# Redesigning a minibinder for a bacterial DUF433 protein

The target is a bacterial DUF433 domain-containing protein.

Target sequence: MPDELMTREVERLIAGLGAGIESSPEVCGGEPCVAGTRITVRTLEQYRRQGLTEAQLLDAYPALRATDLVNAWAYVAAHPGEVERLIREDEEA

Starting binder: MSKKERKKLLKEAKKYLKYFNREVKKKGLKSKEYKRIMKFMKIGIKDALKSDTLDIEAFVIRMLEMIKANLNEDEEIVKELLDFFEELLKKL

Backbone model:
């Protein structure tokens, strides 16, 4: 059976539970952020689209851990329309 | 360096990127590589202006590496871009 599809469904379930990602109005204007940081999921996804590796992201953001990236990517997979809107709004500003 | 001074340098860098983009367009140098590098730089500078999460020194070093690897250093505007960010790095 396709393990890739099952993996994506688990990722969506984890993101729906809010694992490791926060969207508080007090932090990052309510954008989804890595919990305990001001690192937005939008920024991480923007850089991933530009070709940065996970190692390069961890180097660029000292507060990040590898599990934070797992949680961020799960969030993107579960909320693709929201993340796309946030990217578009940032690029237009 | 103070937080205020750092923010001022980043605002200057943001203005420089607008200038750089105009010069690339005027000289007909647009390519996929120029667009990618420009976007990379804009993402980081905007992020650094909004928060203290990005290691700016590491970011500028990465940016210089990408410019040298992907753009033609013999182009005058590429030399200017490298000079600008090398000087910025010294101030950080």
């Amino acid at each position: 059976m396709p393990d890739e599809l099952m993996t994506r469904e688990v990722e969506r379930l984890i993101a729906g539970l809010g694992a490791g990602i926060e969207s508080s109005p007090e932090v990052c204007g309510g954008e989804p952020c890595v919990a305990g940081t001001r690192i937005t999921v939008r920024t991480l996804e923007q850089y991933r689209r530009q070709g940065l590796t996970e190692a390069q992201l961890l180097d660029a953001y000292p507060a990040l851990r590898a599990t934070d990236l797992v949680n961020a990517w799960a969030y993107v997979a579960a909320h693709p329309g929201e993340v796309e809107r946030l990217i578009r709004e940032d690029e237009e500003a | 360096m103070s937080k205020k001074e750092r923010k001022k340098l980043l605002k200057e860098a943001k203005k420089y990127l607008k200038y750089f983009n105009r010069e690339v367009k005027k000289k007909g140098l647009k390519s996929k590589e120029y667009k990618r590098i420009m976007k990379f730089m804009k993402i980081g500078i905007k992020d650094a202006l909004k928060s203290d999460t990005l290691d700016i020194e590491a970011f500028v070093i990465r940016m210089l590496e990408m410019i040298k690897a992907n753009l033609n250093e013999d182009e005058e505007i590429v030399k200017e871009l490298l000079d600008f960010f090398e000087e910025l790095l010294k101030k950080l």

All structures and binding effects here are computational predictions, not experimental measurements.

## Round 1

Q: Binder Phe40, in helix 2, packs against target Tyr47 and Leu52. In the following loop, Thr53 touches target Arg38, Ile39 and Tyr61, Leu54 touches Ala60 and Tyr61, and Asp55 rests on Pro62 while hydrogen bonding to Ala60, backbone to backbone. Do the swaps F40D, T53I, L54Y and D55N weaken binding?

A: Yes, it is predicted to be far weaker, with no reliable bound arrangement. Placing a charge against greasy Leu52 may be costly, but any of the four could contribute. The starting binder remains the reference, the best design so far.

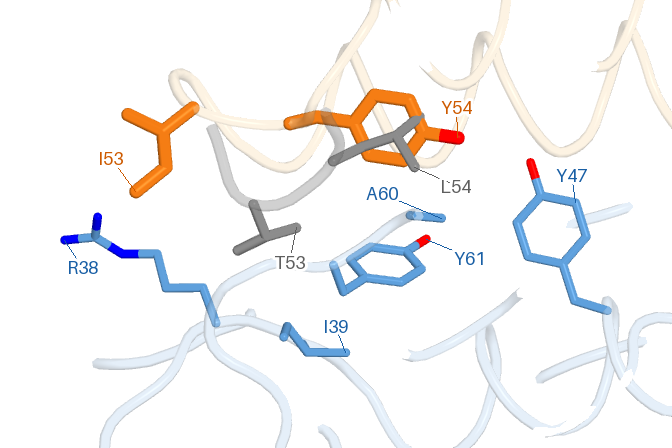
T53I and L54Y, overlaid on the earlier pose near target Arg38, Ile39, Tyr47, Ala60 and Tyr61, with old side chains gray, new ones orange and target residues blue. In every panel, a dashed line is a polar contact in that particular model; the description keeps to bonds found in a majority of the models.

## Round 2

Q: Binder Ala58, in helix 3, only grazes target Asp59. Is A58K bad news?

A: No, predicted binding rises. Lysine packs against Asp59 and forms a salt bridge with it, likely using a negative charge that alanine could not. A58K joins the reference.

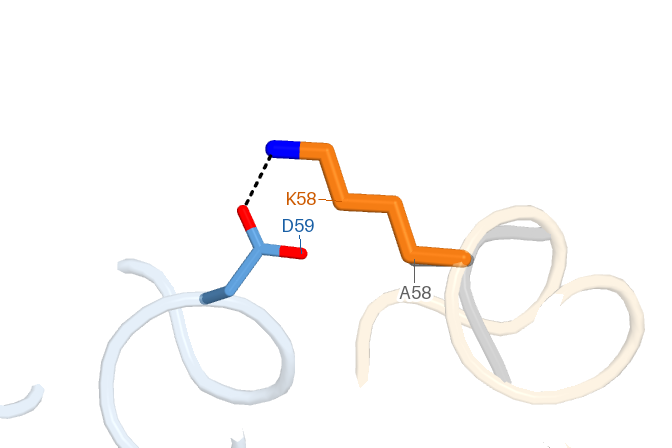
A58K beside target Asp59.

## Round 3

Q: One helical turn along, binder Arg62 lies against target Gln56. Good or bad for binding: R62Q?

A: Neither, by prediction. Glutamine keeps that contact and hydrogen bonds to the Gln56 backbone, while binder Arg36 meets target Gln50. A neutral polar residue seems to serve equally well. The reference stays.

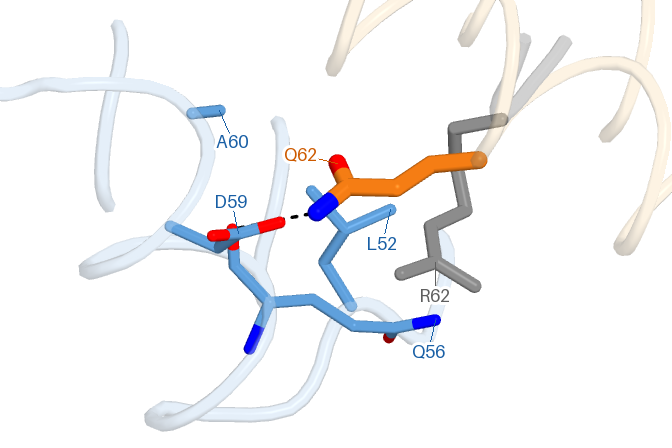
R62Q near target Leu52, Gln56, Asp59 and Ala60.

## Round 4

Q: Binder Lys27, in helix 1, has no lasting contact with the target. Does K27R make a weaker binder?

A: Not weaker, just about equivalent in the prediction. Arginine keeps the charge and also stays off the target. The swap is not kept.

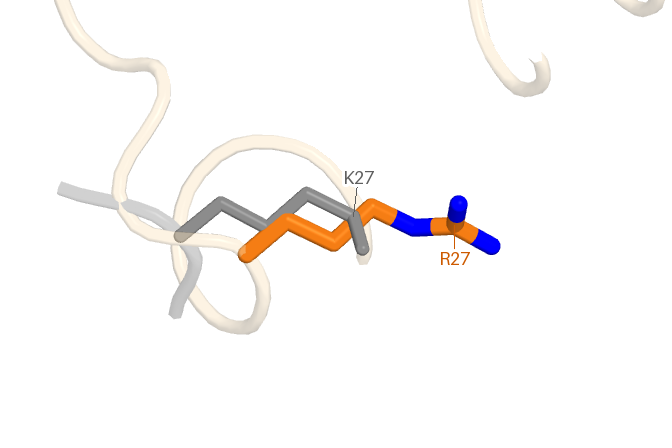
K27R, with no target residue close enough to draw.

## Round 5

Q: Binder Thr53 sits against target Arg38, Ile39 and Tyr61, while Ile56, in helix 3, makes no steady contact. Are T53A and I56L bad news?

A: No, good news: computed binding improves. Ala53 gives up Arg38 but keeps Ile39 and Tyr61, and Leu56 stays clear of the target. Binder Phe40 gains a backbone hydrogen bond to target Tyr47. A smaller residue may seat the loop better, or leucine may steady the helix. Both swaps carry forward.

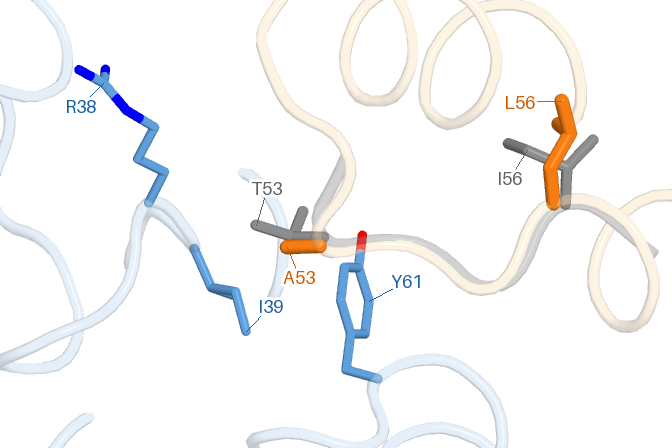
T53A and I56L, with target Arg38, Ile39 and Tyr61.

## Round 6

Q: Binder Phe40 now has that hydrogen bond as well as its packing on target Tyr47 and Leu52. Is F40I good or bad?

A: Good, as predicted binding goes. Isoleucine packs on target Gln50 and Leu52, and binder Arg36 reaches Gln50. The backbone hydrogen bonds from binder positions 40 and 44 to Tyr47 disappear, so a better fit for the compact hydrophobic side chain may outweigh them. F40I enters the reference.

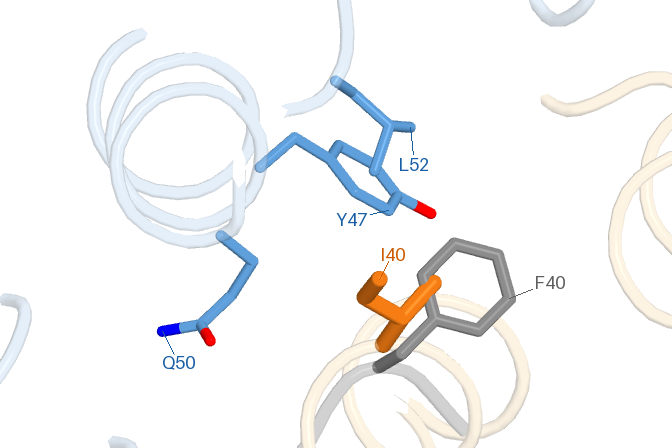
F40I among target Tyr47, Gln50 and Leu52.

## Round 7

Q: Binder Asp47, in helix 2, packs on target Thr43 and Tyr61 and hydrogen bonds to the latter. Binder Ala53 touches target Ile39 and Tyr61. Would D47N with A53V weaken binding?

A: Yes, the pair is predicted to be weaker and is dropped. Asn47 holds Tyr61 but loses Thr43, and Val53 adds target Arg38. Binder Ser51 leaves Arg38, and binder Arg62 leaves target Gln56. Valine may crowd the loop, or the lost charge may matter.

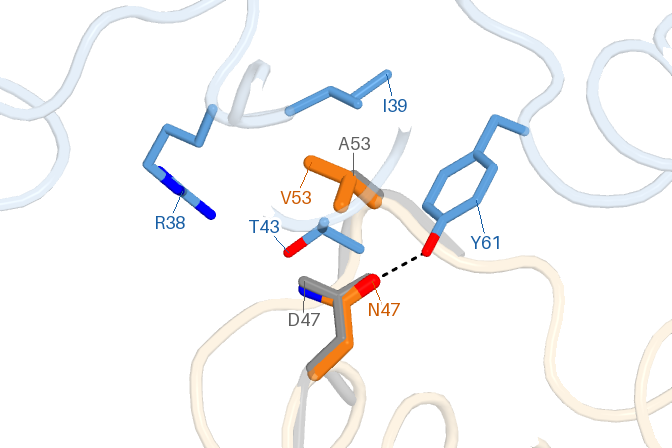
A53V and D47N near target Arg38, Ile39, Thr43 and Tyr61.

## Round 8

Q: In helix 2, binder Gly44 just brushes target Tyr47, and Lys46 grips target Asp90 with a salt bridge and a hydrogen bond to its backbone. Do G44I and K46N spell trouble?

A: Yes, predicted binding suffers greatly. Ile44 packs on Tyr47, but Asn46 hardly reaches Asp90. Binder Lys42 newly bonds to the target Glu91 backbone, and binder Phe59 meets target Leu52 and Ala60. The extra contacts may reflect a displaced helix, and losing the salt bridge could also hurt. Neither swap stays.

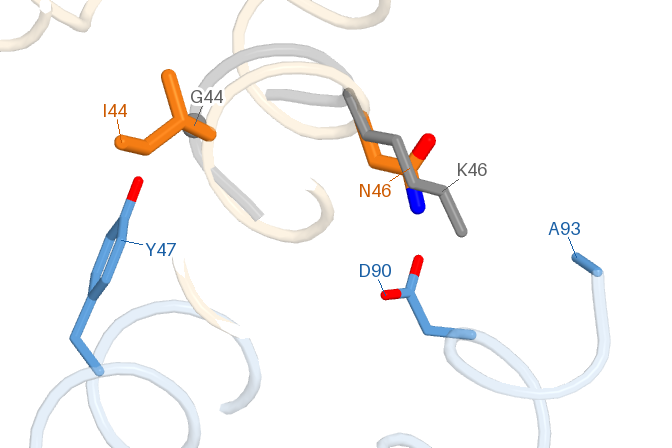
K46N and G44I, with target Tyr47, Asp90 and Ala93.

## Round 9

Q: Binder Ile43, in helix 2, packs against target Gln46 and Tyr47, and Lys58 pairs with target Asp59. Good or bad: I43F with K58N?

A: Very bad, the prediction says. Phe43 keeps both partners, and Asn58 trades the salt bridge for a hydrogen bond to the Asp59 backbone. Binder Gly44 regains its bond to Tyr47, but binder Asp47 loses target Thr43 and binder Arg62 loses target Gln56. Excess bulk, lost charge or both could be responsible. The reference holds.

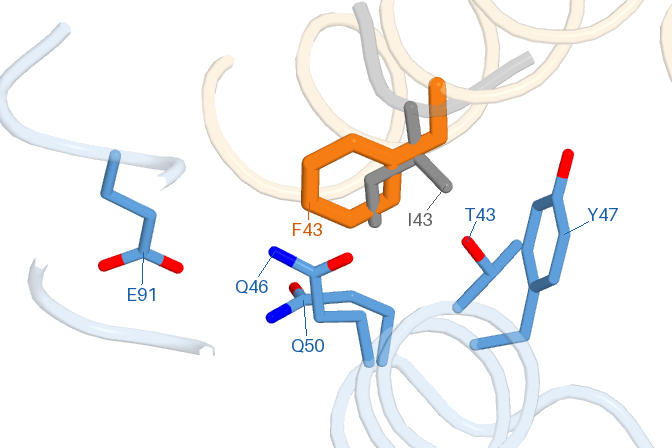
I43F amid target Thr43, Gln46, Tyr47, Gln50 and Glu91.

## Round 10

Q: Binder Ile40 touches target Gln50 and Leu52, Lys46 holds target Asp90, and Leu54 and Asp55 lie along target Ala60, Tyr61 and Pro62. Do I40A, K46Y, L54F and D55E make a weaker binder?

A: Yes, a far weaker one is predicted, with no dependable docking. Trimming a hydrophobic contact, removing a salt bridge and enlarging the loop residues are all plausible causes. All four are discarded.

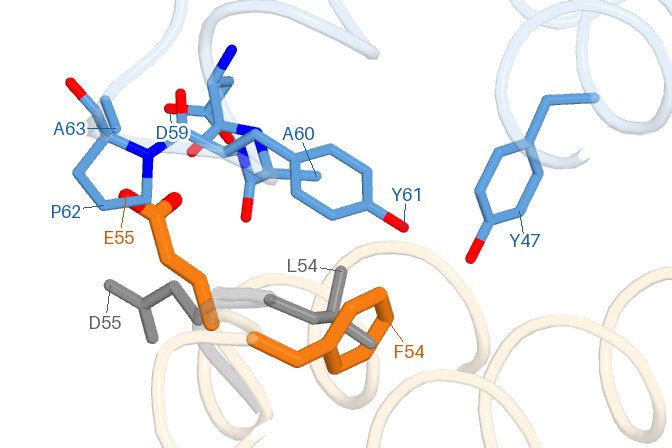
L54F and D55E, overlaid on the earlier pose beside target Tyr47 and Asp59 through Ala63.

## Round 11

Q: Binder Lys68, in helix 3, makes no regular contact with the target. Is K68R bad news?

A: No, the predicted news is neutral. Arginine finds no partner either, which probably explains the tie. Lysine stays.

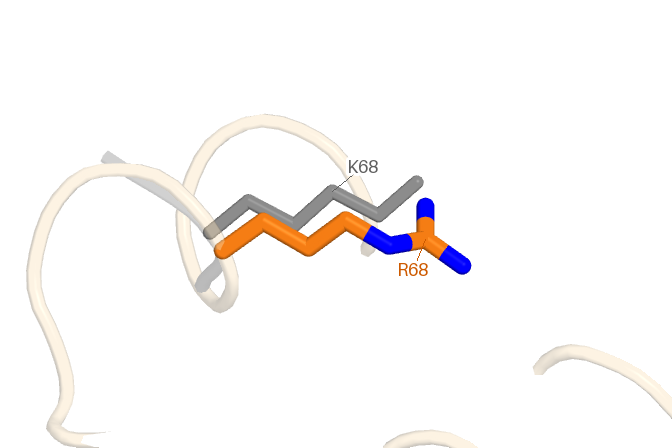
K68R, with no target residue near enough to show.

## Round 12

Q: Binder Asp47 engages target Thr43 and Tyr61. In the current reference, binder Arg62 packs on target Gln56 and forms a salt bridge with Asp59. Good or bad: D47S plus R62M?

A: Very bad by prediction, and no convincing complex emerges. Serine may be too short for Tyr61, and methionine lacks a strongly polar tip. Since position 62 tolerated losing its charge in round 3, suspicion leans toward D47S, without proof. Neither is kept.

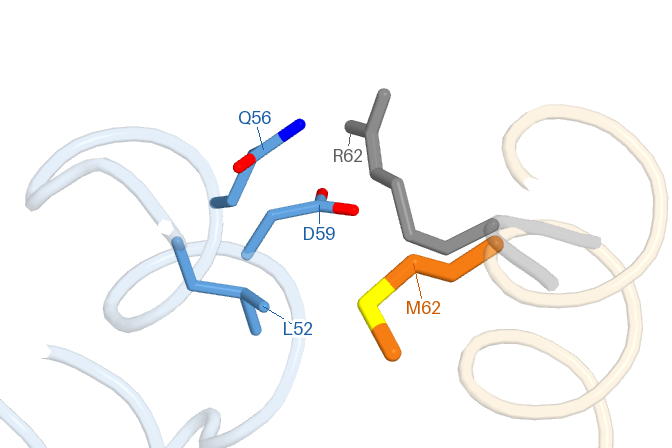
R62M, overlaid on the earlier pose near target Leu52, Gln56 and Asp59.

## Round 13

Q: Binder Ile43 rests on target Gln46 and Tyr47. Does I43D alone weaken binding?

A: Yes, drastically in the prediction, which finds no trustworthy pose. Aspartate likely removes hydrophobic packing and buries a charge that would rather stay in water. Isoleucine remains.

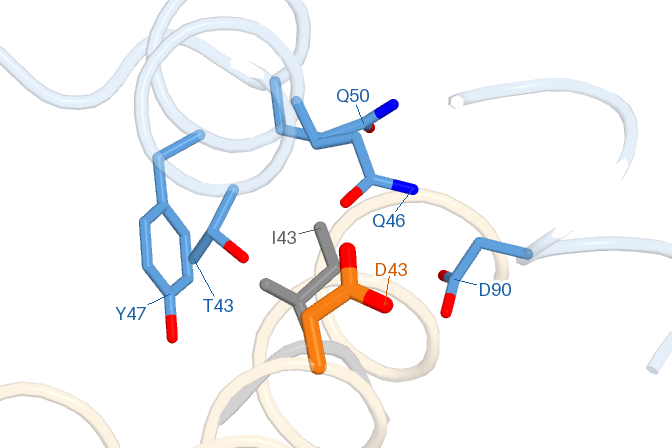
I43D near target Thr43, Gln46, Tyr47, Gln50 and Asp90.

## Round 14

Q: Binder Ile43 has those same partners, and Arg62 contacts target Gln56 and Asp59. Is I43V with R62K bad news?

A: No, expected binding is about level. Valine still packs on target Gln46 and Tyr47, while lysine loses the salt bridge and only skims Gln56. A branched hydrophobic residue seems sufficient at 43, and the bridge from 62 looks dispensable. The reference is unchanged.

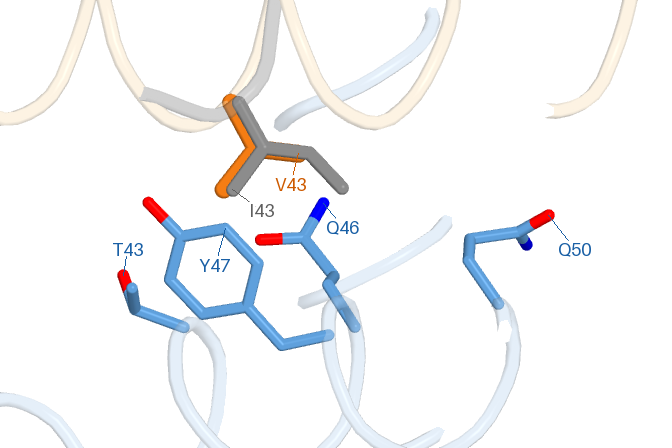
I43V with target Thr43, Gln46, Tyr47 and Gln50.

## Round 15

Q: Binder Lys27 still has no steady target partner. Good or bad on the present reference: K27R?

A: Neither, according to the prediction. Arginine again makes no lasting contact and is not adopted.

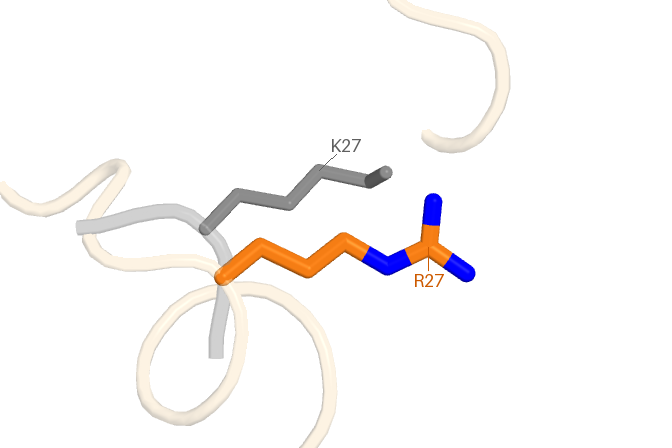
K27R, with no target residue in drawing range.

## Round 16

Q: Binder Leu17, in helix 1, and Ala69 and Asn70, in helix 3, lack steady target contacts, while Arg62 engages target Gln56 and Asp59. Do L17W, R62Q, A69K and N70E make a weaker binder?

A: Not weaker; it is predicted to be stronger, in fact. Gln62 packs on Gln56 and hydrogen bonds to its backbone and to Asp59. The other three stay off the target. R62Q alone was neutral on an earlier reference, so the contacts do not settle the credit, and effects on the binder's own fold are possible. All four carry forward.

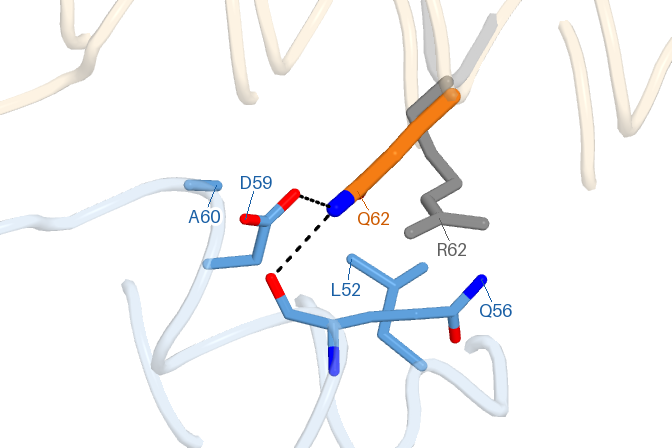
R62Q beside target Leu52, Gln56, Asp59 and Ala60.

## Round 17

Q: Binder Ile43 packs on target Gln46 and Tyr47, which Gly44 grazes. Binder Leu54 covers target Ala60 and Tyr61, and Lys58 pairs with target Asp59. Are I43W, G44I, L54I and K58H bad news?

A: Yes, computed binding falls steeply. Trp43 adds target Gln50 and Glu91, Ile44 forms a backbone hydrogen bond to Tyr47, and binder Phe59 meets target Tyr47, Leu52 and Ala60. However, Ile54 loses Ala60, His58 touches Asp59 without a salt bridge, and binder Asp47 leaves target Thr43. Added bulk may shift helix 2, so more contact need not mean a better fit. None is retained.

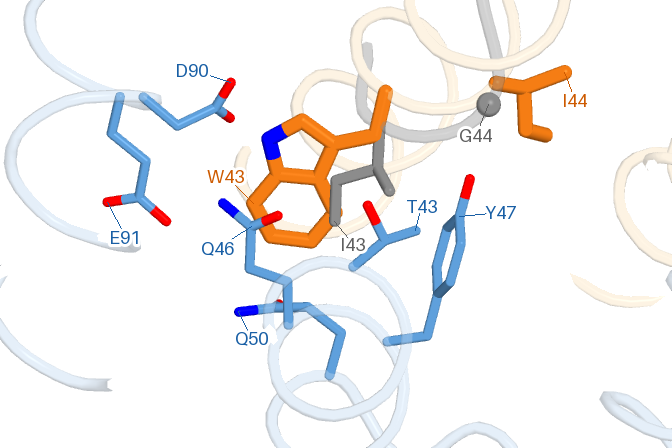
I43W and G44I among target Thr43, Gln46, Tyr47, Gln50, Asp90 and Glu91.

## Round 18

Q: Binder Leu54 packs on target Ala60 and Tyr61. Good or bad: L54I by itself?

A: Neither, in predicted terms. The similarly sized isoleucine keeps both contacts, suggesting that round 17's drop needed its other swaps. Leucine stays.

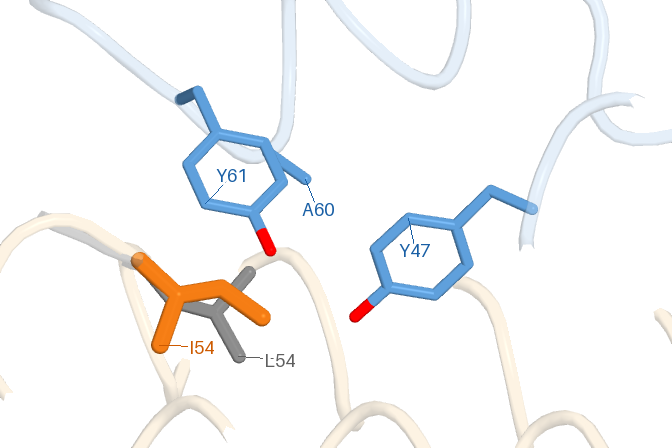
L54I near target Tyr47, Ala60 and Tyr61.

## Round 19

Q: Binder Ile43 and Gly44 face target Tyr47, Ala53 touches target Ile39 and Tyr61, and Lys50, in helix 2, sits near the like-charged target Arg42. Would I43A, G44H, K50A and A53G weaken binding?

A: Yes, severely by prediction, leaving no credible binding mode. Any relief of charge repulsion may be swamped by lost packing at 43 and 53 or crowding at 44. The reference stands.

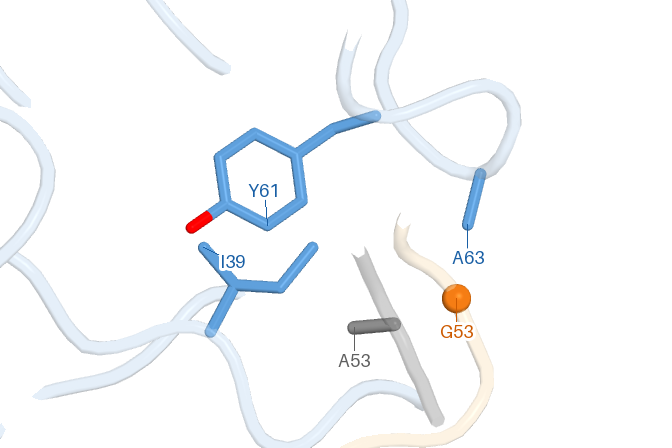
A53G, overlaid on the earlier pose by target Ile39, Tyr61 and Ala63.

## The resulting design

The best design comes from round 16 and carries L17W, F40I, T53A, I56L, A58K, R62Q, A69K and N70E. It is predicted to bind far better than the start, with a confidently modelled interface.

Final binder: MSKKERKKLLKEAKKYWKYFNREVKKKGLKSKEYKRIMKIMKIGIKDALKSDALDLEKFVIQMLEMIKKELNEDEEIVKELLDFFEELLKKL

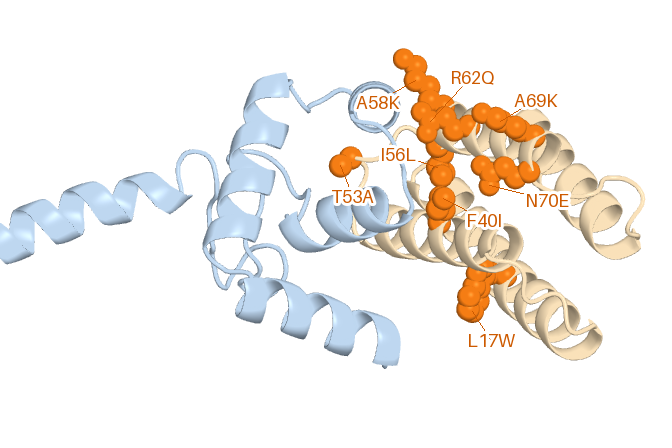
The whole final complex, with the target pale blue, the binder pale orange and side chains that differ from the start as orange spheres.

## What this target wants

The predictions favor compact hydrophobic side chains on binder helix 2: isoleucine at 40 against target Gln50 and Leu52, and isoleucine or valine at 43 against target Gln46 and Tyr47. In the binder's loop, they favor alanine at 53 and leucine or isoleucine at 54, packed around target Tyr61, with the Asp55 backbone bonded to target Ala60.

Polar contacts surround this patch. Binder Lys58 pairs with target Asp59, a predicted gain shown by a single swap. Binder Lys46 holds target Asp90 and binder Asp47 bonds to target Tyr61, and both look worth keeping, though neither was changed alone. Binder Arg36 and Lys39 lie against target Gln50, and position 62 accepts glutamine, arginine or lysine near target Gln56.

The clearest thing to avoid is aspartate at binder position 43. Aromatic residues at 43 or 54, anything larger than glycine at 44, and aspartate or alanine at 40 appeared only in combinations predicted to bind far worse, so they call for caution without being individually to blame.